A minibinder for a NIPSNAP domain protein, one edit at a time

Our target is a NIPSNAP domain-containing protein from Burkholderiaceae: MIVEQRTYTVDMHKLKAWLDVWENYALPVQLDHVAAFDGTFLGMFVTDIGPLNEVTHLWRHQSLASREQMRAALESDPRWAVYRREVDRLAPMLAMRSVILRPTSFSPQLDTRSVAA

Our starting design is a minibinder of 75 residues: GELDFSGLSKAERKAARASVDDEMDSLVRQYLKENPEAVAEVPYEDGDFYAVLKKTGMAKYKRYKALDKVSKALQ

In silico complex, binder last:
Amino acid sequence: MIVEQRTYTVDMHKLKAWLDVWENYALPVQLDHVAAFDGTFLGMFVTDIGPLNEVTHLWRHQSLASREQMRAALESDPRWAVYRREVDRLAPMLAMRSVILRPTSFSPQLDTRSVAA
Amino acid sequence: GELDFSGLSKAERKAARASVDDEMDSLVRQYLKENPEAVAEVPYEDGDFYAVLKKTGMAKYKRYKALDKVSKALQ
């Protein structure tokens, strides 16, 4: 089991618009594909104190391989192409980064027996 | 093809897939442990960590892709 932490640095003037685009166009498609590969959306967070233009979301995947297969399926979905066009039109991103984390044995919400959706 | 797992239950396929995925992950993690700077070459948007194997030898990359076919067939 792994956790992917994705952090986006966005144009502050476009942050609200991007969150709306993401919720309406990206989230439903990502939830379908993550569920198909036995993963879980753990949450999406805007920075409250700190770099106010950063947004972080976390995903649980069964493995790196499962994540790679999920992302390939996602990238091939026509609904994802719609999201990509909306994001390209808005052009909100300044930077993106991804970190792969391994849960500790004392992280009970992220154990290998999965969290029921 | 030759990939027929119809004799396995859903639970047996899931367990077998987890084992195959662990081997796939080990190929990537072993390489990145030996070559920590290679992470900078992974395309962040796609996150194709297995792509680093192309640069180090086609044998490991072909092994990964063969296991990927088995993993998908066990889904």

The site centres on a target helix running from L64 to E75, with S63 in the loop just before it. Nearby lie the target's A36 and F37, and strand residues including I2, M96, S98 and I100. None of these binders has been made or tested, so every structure and outcome is computed. Each variant is compared with the best design so far, which I call the parent sequence.

We begin in the binder's first helix with R17->H, where arginine hydrogen-bonds to target Q69. The prediction is that this edit weakens binding. No reliable pose emerges, so I can only suggest that histidine is too short to reach the glutamine. We keep arginine.

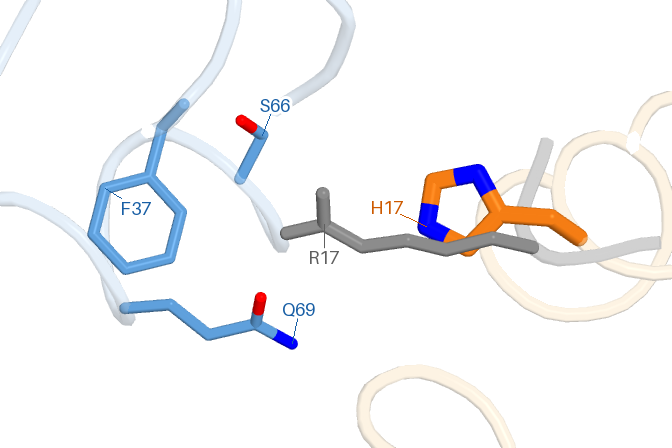
R17->H near target F37, S66 and Q69, with the old side chain gray, the new one orange and target residues blue. Throughout, dashed lines are the polar contacts of just the one model drawn; a bond that most other predictions lack is treated as absent in the text.

D48->T edits a binder loop, where aspartate sits close to another negative charge, target E68. The predicted affinity trails that of the parent sequence by a wide margin, and the binder's placement becomes uncertain. Apparently, removing the repulsion is not enough, and threonine's branched side chain may suit this loop poorly.

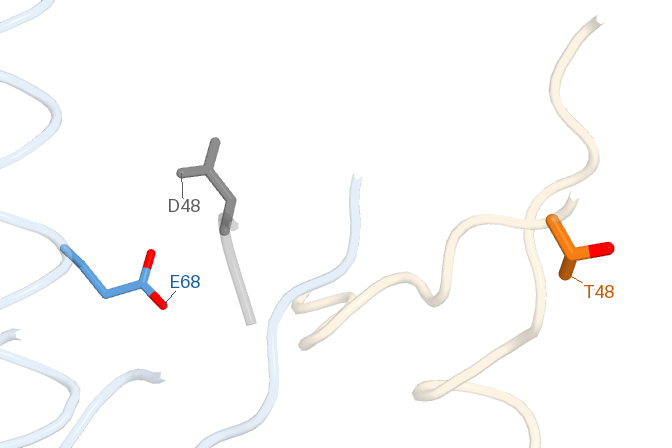
D48->T laid onto the parent's pose, beside target E68.

Back in the first helix, consider D25->W. The aspartate rests against target S63 and L64 and hydrogen-bonds to the backbone of L64 and A65. With tryptophan in place, the modelled binder badly underperforms the parent sequence and has no dependable pose. Aspartate is well suited to capping the exposed backbone NH groups at the start of a helix, and that cap is probably what we lose.

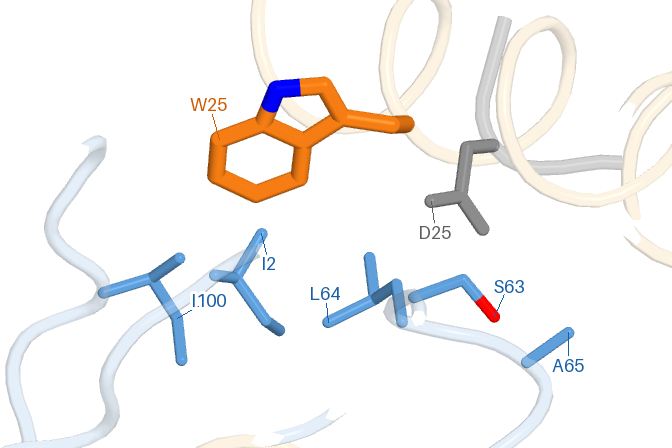
D25->W among target I2, S63, L64, A65 and I100.

D25->M replaces the same capping aspartate with something slimmer and more flexible than tryptophan. Under this variant, interaction with the target is expected to be strongly disfavoured. The new contacts are unclear, but flexibility seems no substitute for oxygens that accept hydrogen bonds.

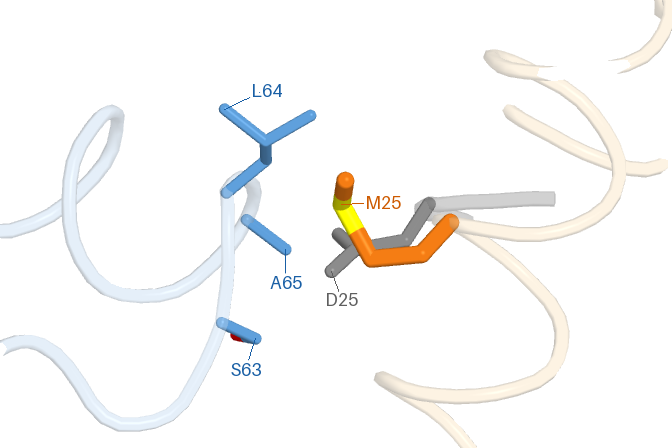
D25->M overlaid on the parent's pose, with target S63, L64 and A65.

In the binder's fourth helix, D68->H changes another hydrogen-bond partner of target Q69. The calculation suggests that this weakens binding. It gives no trustworthy geometry, though a ring may be unable to meet the glutamine as aspartate does.

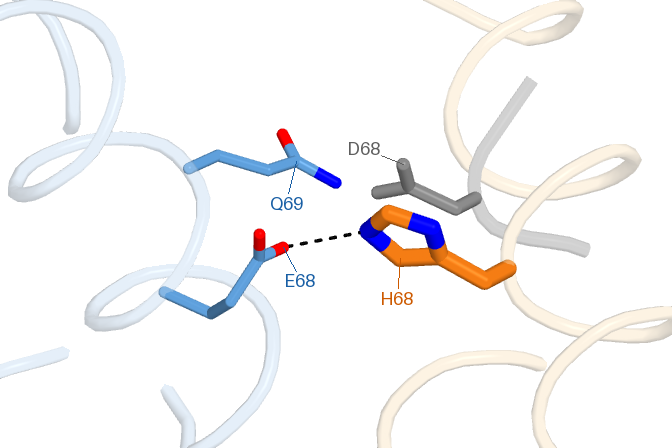
Binder D68->H beside target E68 and Q69.

M24->Y changes a methionine in the binder's first helix that lies against target A65. The computed affinity falls far below that of the parent sequence. The pose is unresolved; perhaps a rigid ring cannot fit where the pliable methionine does.

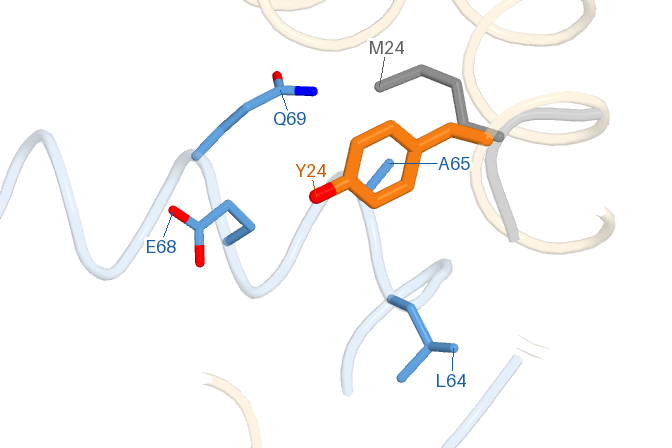
M24->Y with target L64, A65, E68 and Q69.

Further along that helix is R29->K, at an arginine that only grazes target I2 and L64. With lysine in place, the binder is predicted to underperform the parent sequence. It cannot be placed reliably, and such faint original contacts do not explain why. The starting design remains our parent sequence.

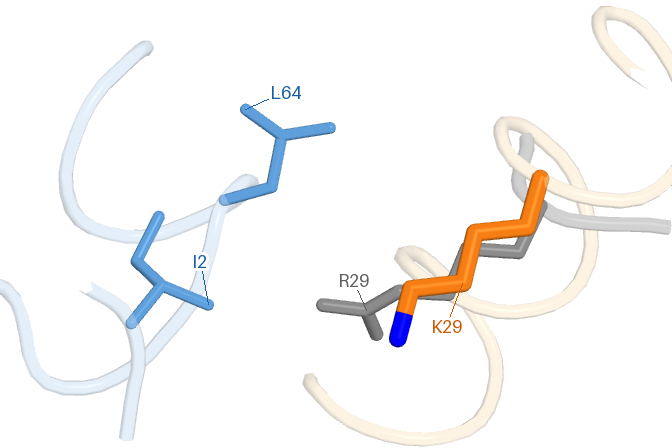
R29->K near target I2 and L64.

D48->H returns to the binder's loop aspartate beside target E68. Under this variant, interaction is predicted to be favoured. Histidine hydrogen-bonds to target E68 and E75 and lies against E68, R71 and A72. Elsewhere, binder E45 gains a salt bridge with target R84, and binder F49 meets target R67. Threonine also removes the charge, so I infer that the benefit depends on what histidine adds. We carry H48 forward.

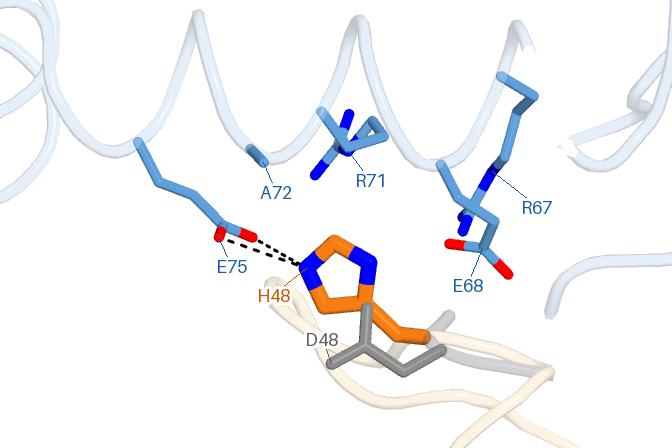
D48->H among target R67, E68, R71, A72 and E75.

On this new parent sequence comes K72->L, at a lysine in the binder's fourth helix that leans on target Q69. The prediction is much weaker binding, with no clear pose. Leucine keeps a hydrocarbon surface, but lysine's reach or charged tip may matter in these polar surroundings.

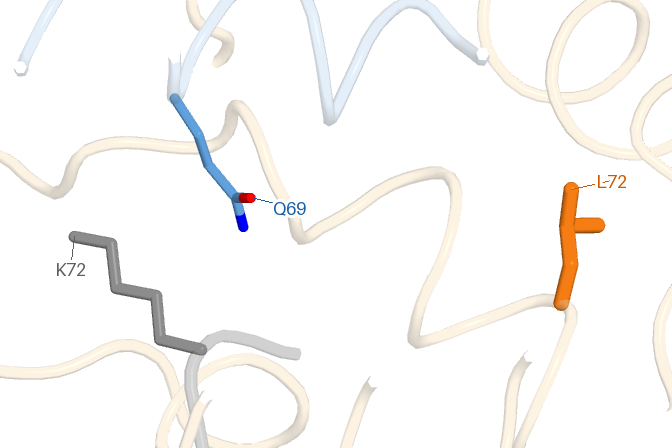
Binder K72->L laid onto the parent's pose, beside target Q69.

R17->K revisits the binder arginine that hydrogen-bonds to target Q69. The predicted affinity exceeds that of the parent sequence. Lysine keeps the bond, and binder Q75 regains a contact with target F37 seen in the starting design. A long, flexible donor seems to fit where histidine does not, although the shared bond cannot explain lysine's edge over arginine. K17 joins H48 in the parent sequence.

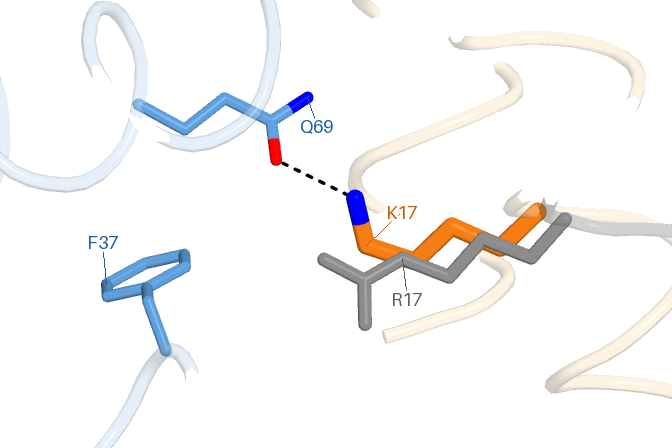
R17->K with target F37 and Q69.

Now K72->L is tried with K17 present, again replacing the binder lysine that touches target Q69. With leucine in place, the modelled binder falls far short of the parent sequence. Its placement is again doubtful, which suggests that K17 does not cover for whatever K72 supplies.

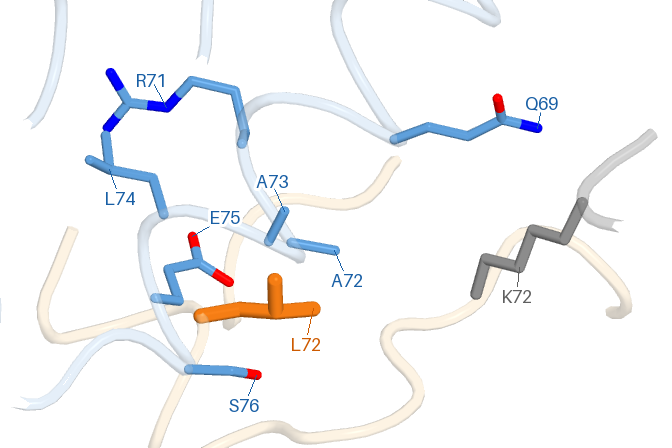
Binder K72->L overlaid on the parent's pose, with target Q69 and R71 through S76.

D25->I puts a branched hydrocarbon where the binder's aspartate touches target L64 and bonds to the backbone of L64 and A65. Interaction is expected to be strongly disfavoured. No convincing pose appears, and the likely reason is that isoleucine, like tryptophan and methionine, cannot cap the helix.

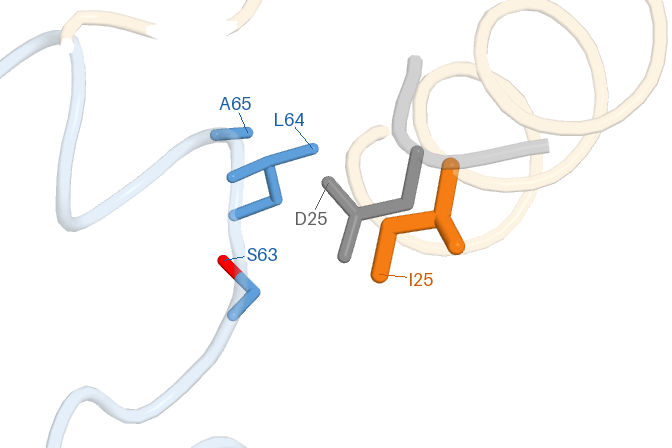
D25->I laid onto the parent's pose, near target S63, L64 and A65.

In the binder's fourth helix, Y64->I replaces a tyrosine that just brushes target A65 and E68. The calculation says this weakens binding. Isoleucine makes no lasting target contact. Binder Y44 gains contact with target S98, but binder D46 loses a salt bridge with target R84, and binder H48 no longer rests against target E68. The tyrosine may help position the loop indirectly, and it stays.

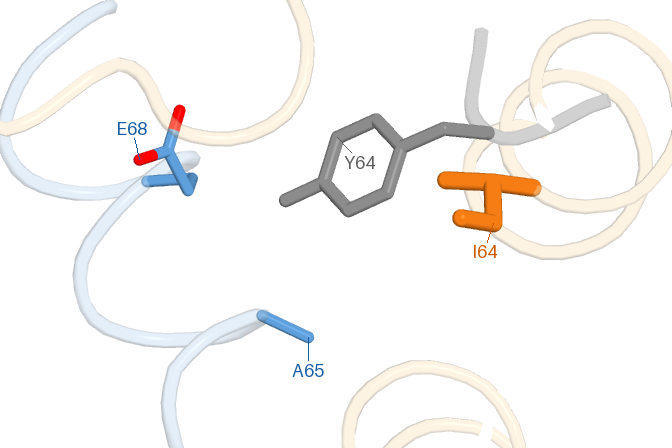
Binder Y64->I near target A65 and E68.

D25->T offers a small polar side chain in place of the aspartate capping target L64 and A65. The computed affinity trails that of the parent sequence. Threonine still touches L64 and bonds to the backbone of A65, but the bond to L64 is gone. A partial cap would explain why this loss is milder than those with the hydrophobic replacements.

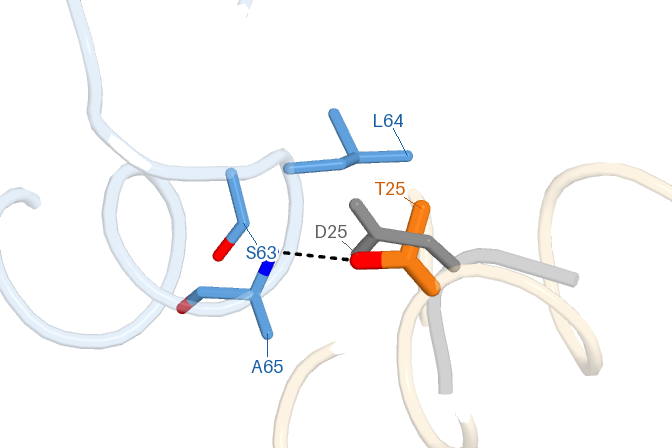
D25->T beside target S63, L64 and A65.

In the binder's third helix, Y50->V shrinks a tyrosine lying against target E68. With valine in place, the binder is predicted to roughly match the parent sequence. Valine hardly reaches E68; binder R29 gains contact with target L64, while binder D46 loses its salt bridge to target R84. These changes may offset each other, or the ring may contribute little. We keep tyrosine.

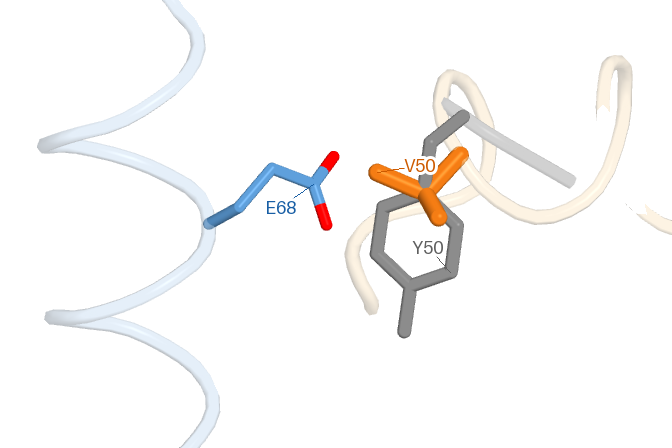
Y50->V beside target E68.

Next door, F49->Y adds a hydroxyl to a binder ring nestled against target L64, R67 and I100. This residue's backbone also hydrogen-bonds to target E68. Under this variant, interaction is predicted to be favoured. Tyrosine keeps those contacts and adds hydrogen bonds to the side chain and backbone of target S98. The likely advantage is a polar attachment to the strand at no cost in packing. We carry Y49 forward.

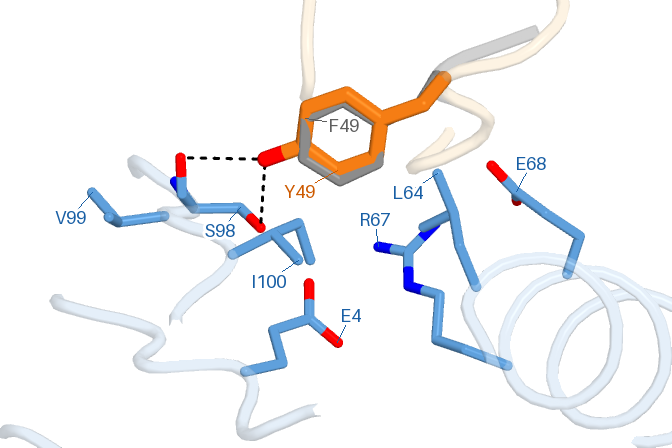
F49->Y with target residues including L64, R67, E68, S98 and I100.

S71->T adds a methyl group to a serine in the binder's fourth helix that hydrogen-bonds to target Q69. The prediction is that binding weakens sharply. The hydroxyl survives, but there is no secure pose to inspect. The extra methyl might crowd the interface or turn the hydroxyl away.

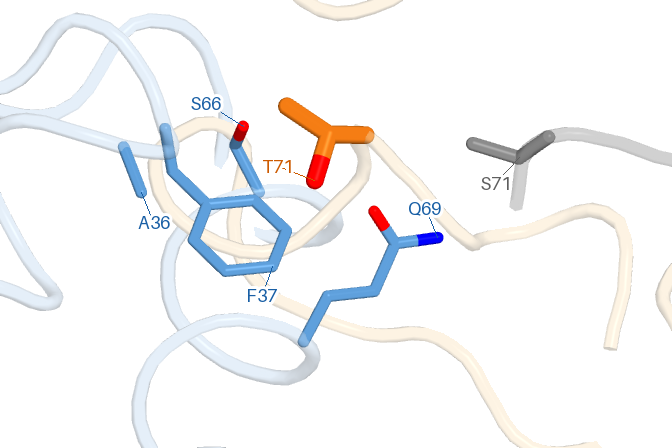
Binder S71->T overlaid on the parent's pose, with target A36, F37, S66 and Q69.

Y44->F removes the hydroxyl from a binder loop tyrosine that lightly touches target M96. The predicted affinity about equals that of the parent sequence. Phenylalanine settles against target M96 and R97, but this extra packing seems to bring no net benefit, and tyrosine stays.

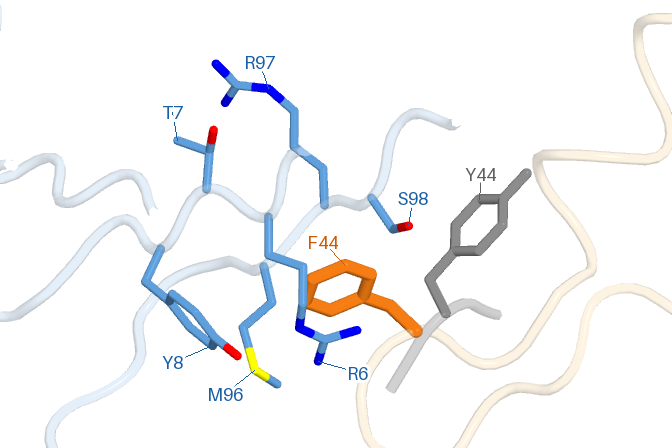
Y44->F with target residues including M96, R97 and S98.

The best design overall combines R17->K, D48->H and F49->Y, and is predicted to bind far better than the start. Here is its sequence: GELDFSGLSKAERKAAKASVDDEMDSLVRQYLKENPEAVAEVPYEDGHYYAVLKKTGMAKYKRYKALDKVSKALQ

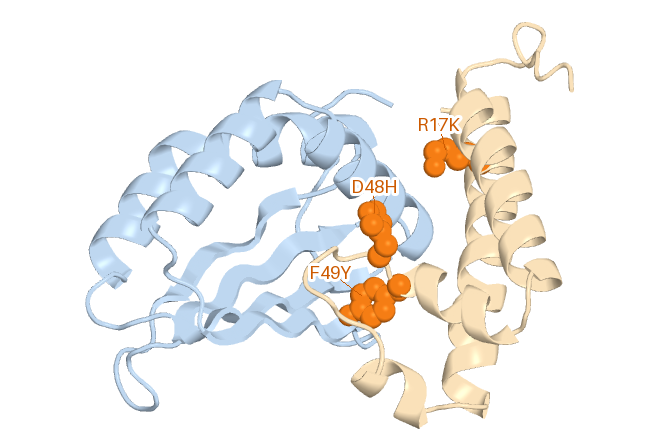
The whole final complex, with the target pale blue, the binder pale orange and the side chains of K17, H48 and Y49 as orange spheres.

So what does this target want? At the start of its helix, the predictions favour aspartate at binder position 25 to cap the backbone of target L64 and A65, with binder D21 bonding to target S63 and a flexible M24 against target A65. They favour histidine at binder position 48, reaching target E68 and E75, and tyrosine at position 49, whose ring meets target L64, R67 and I100 while its hydroxyl reaches S98. Around target Q69, they favour a polar group of binder residues: lysine at 17, aspartate at 68, a small serine at 71 and lysine at 72.

In the binder, the predictions argue most strongly against hydrophobic residues at 25, tyrosine at 24, threonine at 48 or 71, and leucine at 72. They also disfavour histidine at 17 or 68 and threonine at 25. Positions 44 and 50 tolerate the edits tried, but light contact is no promise of freedom: binder R29 and Y64 scarcely meet the target, and the predictions favour keeping both.